# Side-chain swaps in a minibinder against a CBS domain-containing protein

The target is a CBS domain-containing protein from Pseudomonadota: MNELVRDWMTATVITVAPTTTIDEADDLMQSRGIRRLAVIEDNLLAGIVSQGDIRAAKATASADLGDFRHTPTVGAIMTPNPITIPESASVALAAKTMLQLKLSGLPVVNQAGEMRGILSESDLFRFIVELAKGQEHRNAASTVSRVA

The starting design is a minibinder of 94 residues: SDDFEFSIEDIEKEFEEHIALAKEKNKKNGEFTPRDYMLAFVIFVLDFVEDAIKKGVSEEEILEKAEKLMEYYMKVMSKDFDSDKLMKFMKELQ

The two are predicted to dock like this:
């Protein structure tokens, strides 16, 4: 029973440009109910920005003068060159990577390096819950593909 | 095989040893958080399932033991972390 990243990842990744402001990113996260955005530049994964990153950046901006004419962009606050994981990798490898590197999520790429999704701590918690209940909800996140 | 038997007590002890090892390996990375504990559990349960399959344990028994192991995991998590840390982690999962 080899559980794959593609079967448990969040495949619907909302992306933004590096020039997107933190206010725009915050609004997008709030309206879409998501806590992370992939930052794409020239079709390449440039970085990852989290709700926590936005919150910290807003707190810093508020502490200055309260009038932040040049609202920081996601490019200015993102985690650049993030560690990624292949969609064909095992969940065990993903968990090990996140544990060893203190990461709360991993951008998921295909063999061509194209962004396919994000595997987060929330996805791994869902994996544990579904395993304990014996439910097959992991198949709902991807097209069914039976691999030995 | 007909002689293979998993004791839940033995599996729980192995899990505790796995956690202890994970804590030691990650000492330089700061405190061992509820997230780290969850990740270590994911690694352990996947290894447990793979090993049980190789030893010919039935799928029914594997799932039964995994369910009991999940219950044990939740119990230990509640004992090892105060409620504030657990609530913060659960909020982050949402």
């Amino acid at each position: 029973m080899n559980e794959l990243v593609r079967d448990w990842m969040t495949a619907t990744v909302i992306t933004v440009a590096p020039t997107t402001t933190i206010d725009e990113a915050d609004d997008l996260m709030q309206s879409r109910g998501i806590r992370r955005l992939a930052v794409i530049e020239d079709n390449l994964l440039a970085g990852i920005v989290s709700q926590g990153d936005i919150r910290a950046a807003k707190a810093t901006a508020s502490a200055d003068l309260g009038d932040f004419r040049h609202t920081p962009t996601v490019g200015a606050i993102m985690t650049p060159n993030p560690i990624t994981i292949p969609e064909s990798a095992s969940v065990a490898l993903a968990a090990k990577t996140m544990l060893q590197l203190k990461l709360s999520g991993l951008p998921v790429v295909n063999q061509a390096g194209e962004m396919r999704g994000i595997l987060s701590e929330s996805d791994l918690f869902r994996f544990i819950v579904e395993l304990a209940k014996g439910q097959e909800h992991r198949n709902a996140a991807s097209t069914v593909s039976r691999v030995a | 095989s007909d002689d293979f038997e998993f004791s839940i007590e033995d599996i729980e002890k192995e899990f505790e040893e796995h956690i202890a090892l994970a804590k030691e390996k990650n000492k330089k990375n700061g405190e061992f958080t509820p997230r780290d504990y969850m990740l270590a559990f994911v690694i352990f349960v996947l290894d447990f399932v793979e090993d049980a399959i190789k030893k010919g344990v039935s799928e029914e028994e594997i799932l039964e033991k995994a369910e009991k192991l999940m219950e044990y995991y939740m119990k230990v998590m509640s004992k090892d972390f105060d409620s504030d840390k657990l609530m913060k982690f659960m909020k982050e999962l949402q």

The site is largely helical. The target's Ala95, Leu99, Phe125, Phe127 and Ile128 form a hydrophobic surface, bordered by its Lys102 and Glu121, and the binder's second helix supplies most of the contacts. All structures and outcomes described here come from computation rather than measurement. Each round applies two swaps to the best design so far.

## Round 1: alanine in place of Asp36, leucine in place of Ile53

This variant is predicted to associate far less readily than the starting design and is discarded. On the second helix, Ala36 loses aspartate's salt bridge to target Lys102 and most of its contact with target Leu99, while Leu53 gains packing against target Met1. The lost charge pair is the likelier cause, though neither swap is tested alone.

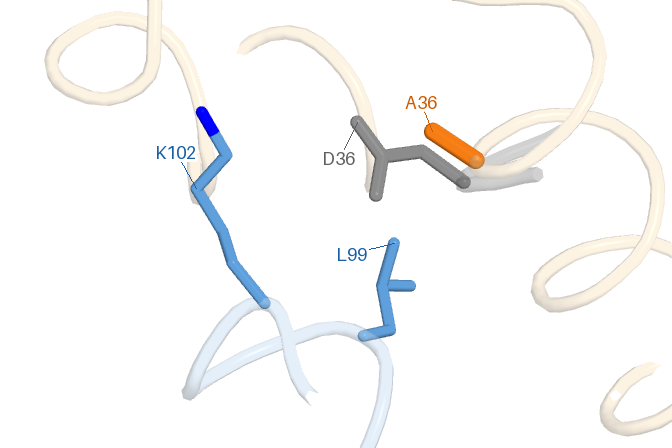
Alanine in place of Asp36 near target Leu99 and Lys102, with the old side chain gray, the new one orange and target residues blue. Here and below, any dashes link polar atoms that lie close in one sampled model; the text goes by what most predictions agree on, which may be fewer bonds.

## Round 2: arginine in place of both Met38 and Leu93

The pair amounts to a predicted loss for binding, so the starting design stays. Arg38, on the second helix, forms a salt bridge with target Glu121 but leaves target Leu124 and Phe125. Arg93, on the fourth, gives up leucine's packing and backbone hydrogen bonds. The pose shifts, and binder Arg35 loses its own bridge to target Glu121. Charged groups probably cover this hydrophobic patch poorly.

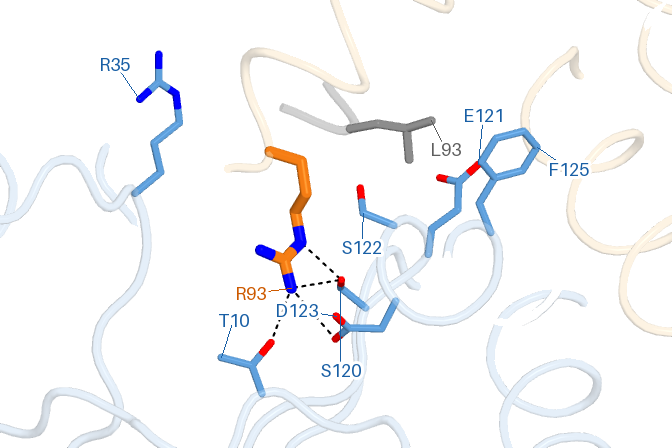
Arginine in place of Leu93, near target Glu121, Ser122 and Phe125.

## Round 3: valine in place of Ile43, arginine in place of Tyr73

The variant is computed to bind far less strongly than the starting design and is dropped. Originally, Ile43 rests against target Ala95 and Lys96, while Tyr73, on the third helix, grazes target Ile128. The variant cannot be placed reliably, so there are no new contacts to explain the result.

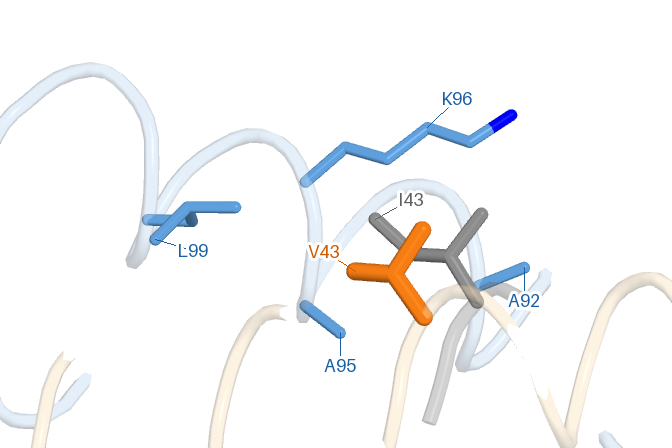
Valine in place of Ile43, near target Ala95 and Lys96.

## Round 4: asparagine in place of Asp36, serine in place of Ile43

With these swaps, the binder is expected to fall far short of the starting design, which is retained. Again, no dependable binding arrangement emerges. Asparagine lacks the charge that pairs with target Lys102, and serine lacks the hydrophobic bulk that covers target Ala95. Either loss could be responsible.

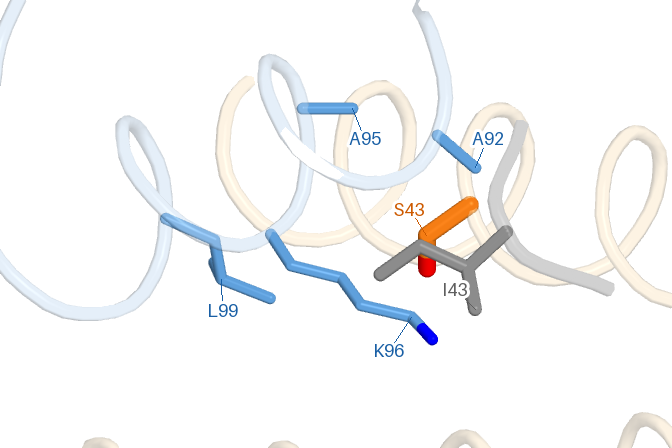
Serine in place of Ile43, near target Ala95 and Lys96.

## Round 5: glutamine in place of Ala22, arginine in place of Val49

These swaps improve predicted binding, and both are carried forward. Gln22 reaches from the first helix to target Leu99, where alanine has no lasting contact. Val49 simply leans on target Met1, whereas Arg49 hydrogen-bonds to that residue's backbone and forms a salt bridge with target Glu3. The longer side chains appear to extend the interface enough to outweigh hydrogen bonds lost by binder Glu31 and Arg35.

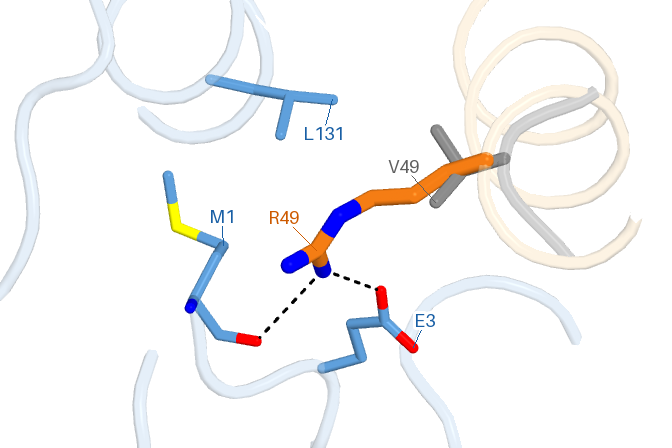
Arginine in place of Val49, near target Met1 and Glu3.

## Round 6: leucine in place of Val45, valine in place of Leu63

The modelled variant associates about as readily as the best design so far and is set aside. Leu45 keeps valine's contact with target Leu131 and adds target Ile128. On the third helix, Val63 replaces glancing contacts with packing against target Gly134 and Gln135. Binder Arg49 loses its hydrogen bond to target Met1, perhaps offsetting these additions.

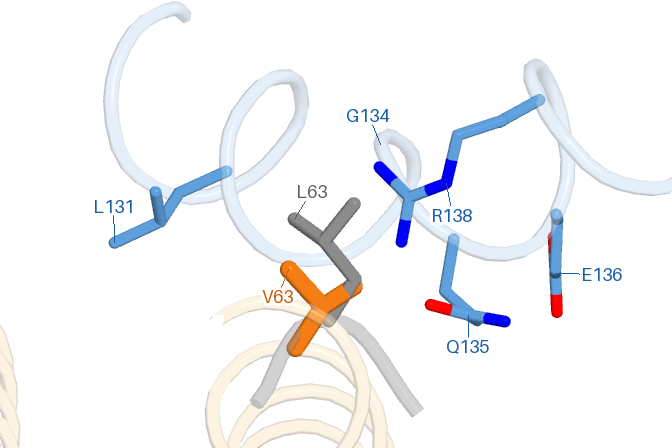
Valine in place of Leu63, near target Gly134 and Gln135.

## Round 7: lysine in place of Leu39, arginine in place of Ile53

Together these are a predicted gain for binding, and the variant becomes the best design so far. Lys39 leaves target Ala95 but preserves leucine's packing against target Met98 and Leu99. It adds a salt bridge to target Glu121 and a hydrogen bond to the backbone of target Leu103. Lysine plausibly fits because its hydrocarbon stem covers the nonpolar surface while its tip reaches the acid. Arg53 replaces a now disengaged isoleucine and pairs with target Glu3, so the credit cannot be assigned to one swap.

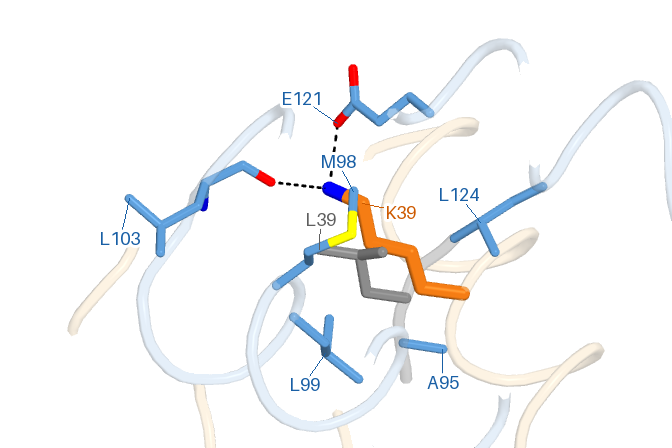
Lysine in place of Leu39, near target Met98, Leu99, Leu103 and Glu121.

## Round 8: proline in place of Glu31, valine in place of Leu63

This variant is predicted to bind about as strongly as the best design so far, which stands. In the binder's loop, Pro31 loses a faint contact with target Lys102, while Val63 only brushes target Arg138, against which leucine rests. Both contacts seem peripheral.

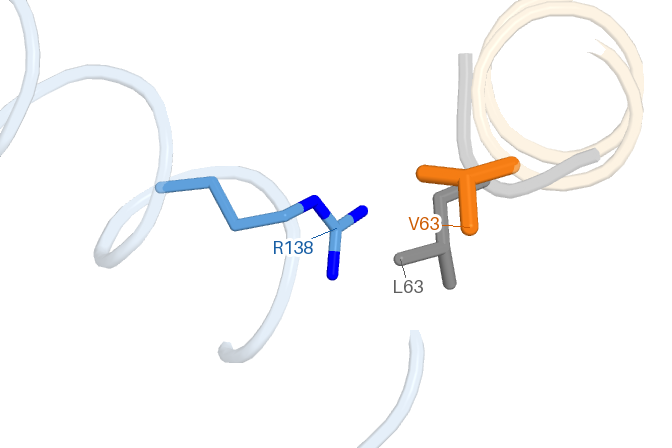
Valine in place of Leu63, near target Arg138.

## Round 9: valine in place of Leu46, glutamate in place of Lys85

With this pair, the binder is expected to track the best design so far closely, and neither swap is kept. Val46 retains target Glu3, Ala92 and Phe127 but loses target Val91, which binder Val42 picks up, possibly in compensation. Position 85, on the fourth helix, makes no sustained contact in either form.

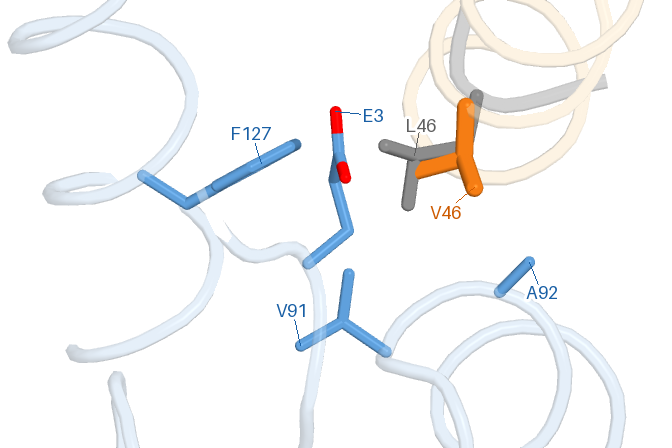
Valine in place of Leu46, near target Glu3, Val91, Ala92 and Phe127.

## Round 10: glutamate in place of Leu21, valine in place of Ala66

These swaps leave computed binding about the same and are not adopted. Position 21, on the first helix, stays out of the interface. On the third, Val66 exchanges a backbone hydrogen bond with target Gln135 for packing against target Leu131, apparently an even trade.

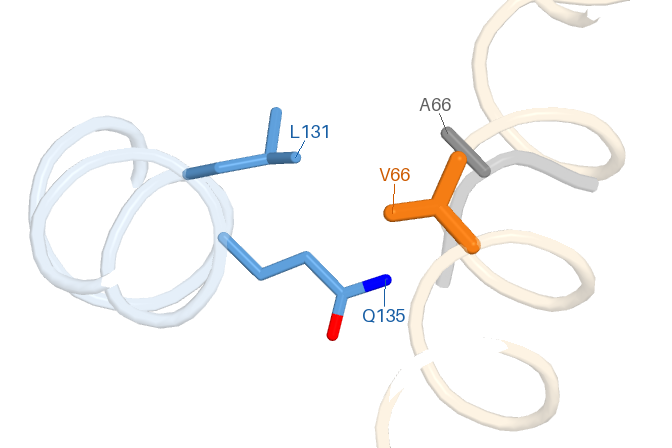
Valine in place of Ala66, near target Leu131 and Gln135.

## Round 11: arginine in place of Glu67, histidine in place of Tyr72

The variant is predicted to associate about as readily as the best design so far, which remains. Glu67 forms a salt bridge with target Arg138 and a hydrogen bond with target Asn139; Arg67 loses both and merely skims the surface. Neither residue at position 72 engages the target. The contacts do not explain why reversing the charge is tolerated.

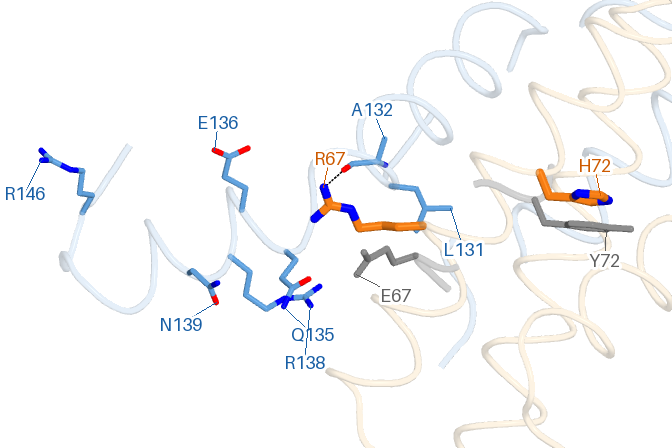
Arginine in place of Glu67 and histidine in place of Tyr72, with target Gln135, Arg138 and Asn139.

## Round 12: phenylalanine in place of Leu63, leucine in place of Glu67

This pair is essentially neutral for predicted binding and is not kept. Packing at position 63 moves from target Arg138 to Gly134, and Leu67 forfeits glutamate's polar bonds. As in the preceding round, this edge of the third helix appears to contribute little.

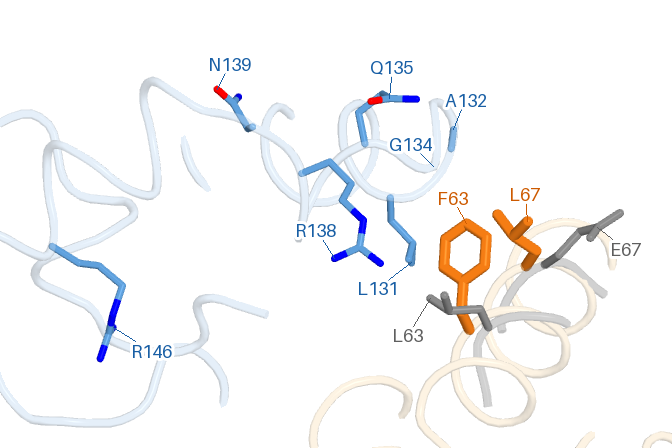
Phenylalanine in place of Leu63 and leucine in place of Glu67, with target Gly134, Arg138 and Asn139.

## Round 13: valine in place of Glu64, aspartate in place of Glu92

The modelled variant binds about as strongly as the best design so far and does not replace it. Val64 loses a marginal contact with target Arg138, while Asp92 keeps glutamate's charge and its light touch on target Ser122. Little is probably at stake at either position.

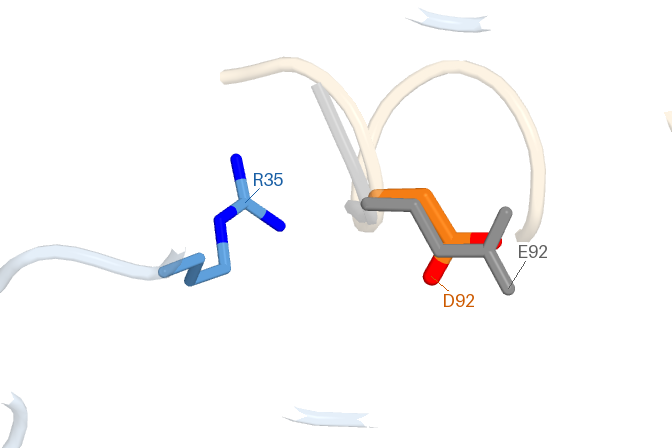
Aspartate in place of Glu92, near the target's Arg35.

## Round 14: alanine in place of Val42, leucine in place of Arg53

With these swaps, the binder is expected to underperform the best design so far, and both are rejected. Ala42 loses target Ala95 and Phe127, although it keeps target Ile128 and gains Leu124. Leu53 cannot form arginine's salt bridge with target Glu3, and binder Met70 and Phe89 also lose packing. Looser central contact, the missing charge or both may account for the decline.

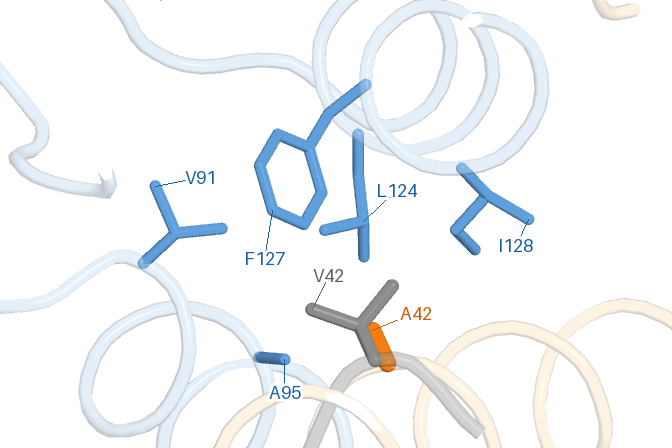
Alanine in place of Val42, near target Ala95, Leu124, Phe127 and Ile128.

## Round 15: arginine in place of Lys25, leucine in place of Met38

These swaps make no appreciable difference to predicted binding and are left out. Position 25, on the first helix, has no lasting contact either way. Leu38 loses target Glu121 but still covers target Leu124, Phe125 and Ile128. Set beside the earlier arginine, this suggests that hydrophobic character matters more here than methionine itself.

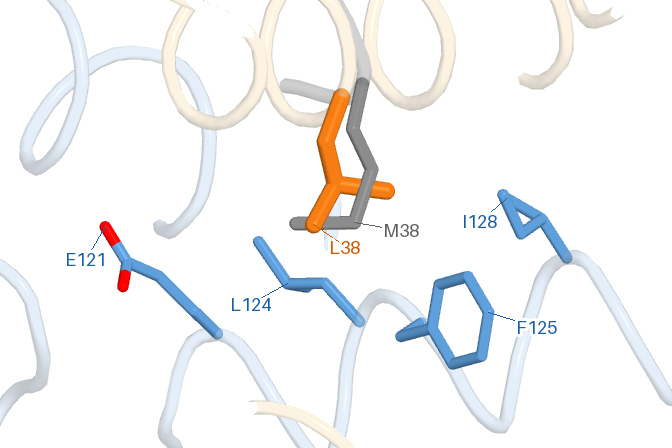
Leucine in place of Met38, near target Glu121, Leu124, Phe125 and Ile128.

## The final design and what the predictions favor

The best design overall comes from round 7: SDDFEFSIEDIEKEFEEHIALQKEKNKKNGEFTPRDYMKAFVIFVLDFREDARKKGVSEEEILEKAEKLMEYYMKVMSKDFDSDKLMKFMKELQ

It carries Gln22, Lys39, Arg49 and Arg53, and is predicted to bind far better than the starting design, through a confidently modelled interface.

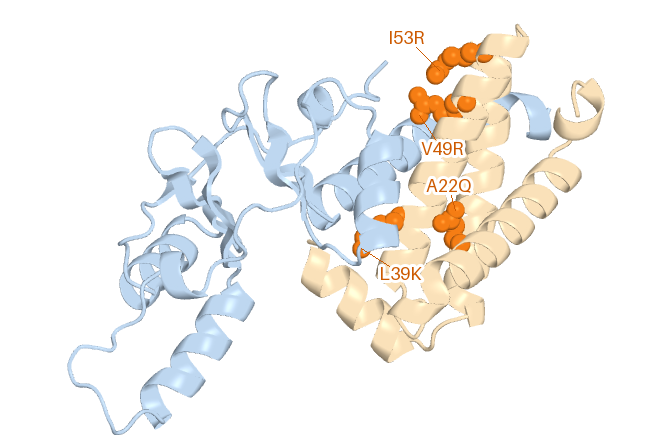
The final complex, with the target pale blue, the binder pale orange and side chains that differ from the start as orange spheres.

Because the swaps come in pairs, preferences at single positions remain inferences. The predictions favor a second helix with a hydrophobic center: methionine or leucine at 38, valine at 42, isoleucine at 43, and valine or leucine at 45 and 46. Binder Leu93 extends this surface over target Phe125, and binder Gln22 helps cover target Leu99.

Around that center, they favor complementary charges: Asp36 facing target Lys102, Arg35 and Lys39 facing target Glu121, and Arg49 and Arg53 facing target Glu3. Binder positions 63, 64, 66 and 67 tolerate the changes tried, without predicted benefit. The predictions argue against neutralizing Asp36, shrinking Val42 or Ile43, placing leucine at 53, or putting arginine at 38 and 93. Added charge appears most useful where it reaches a partner while leaving the target's hydrophobic surface covered.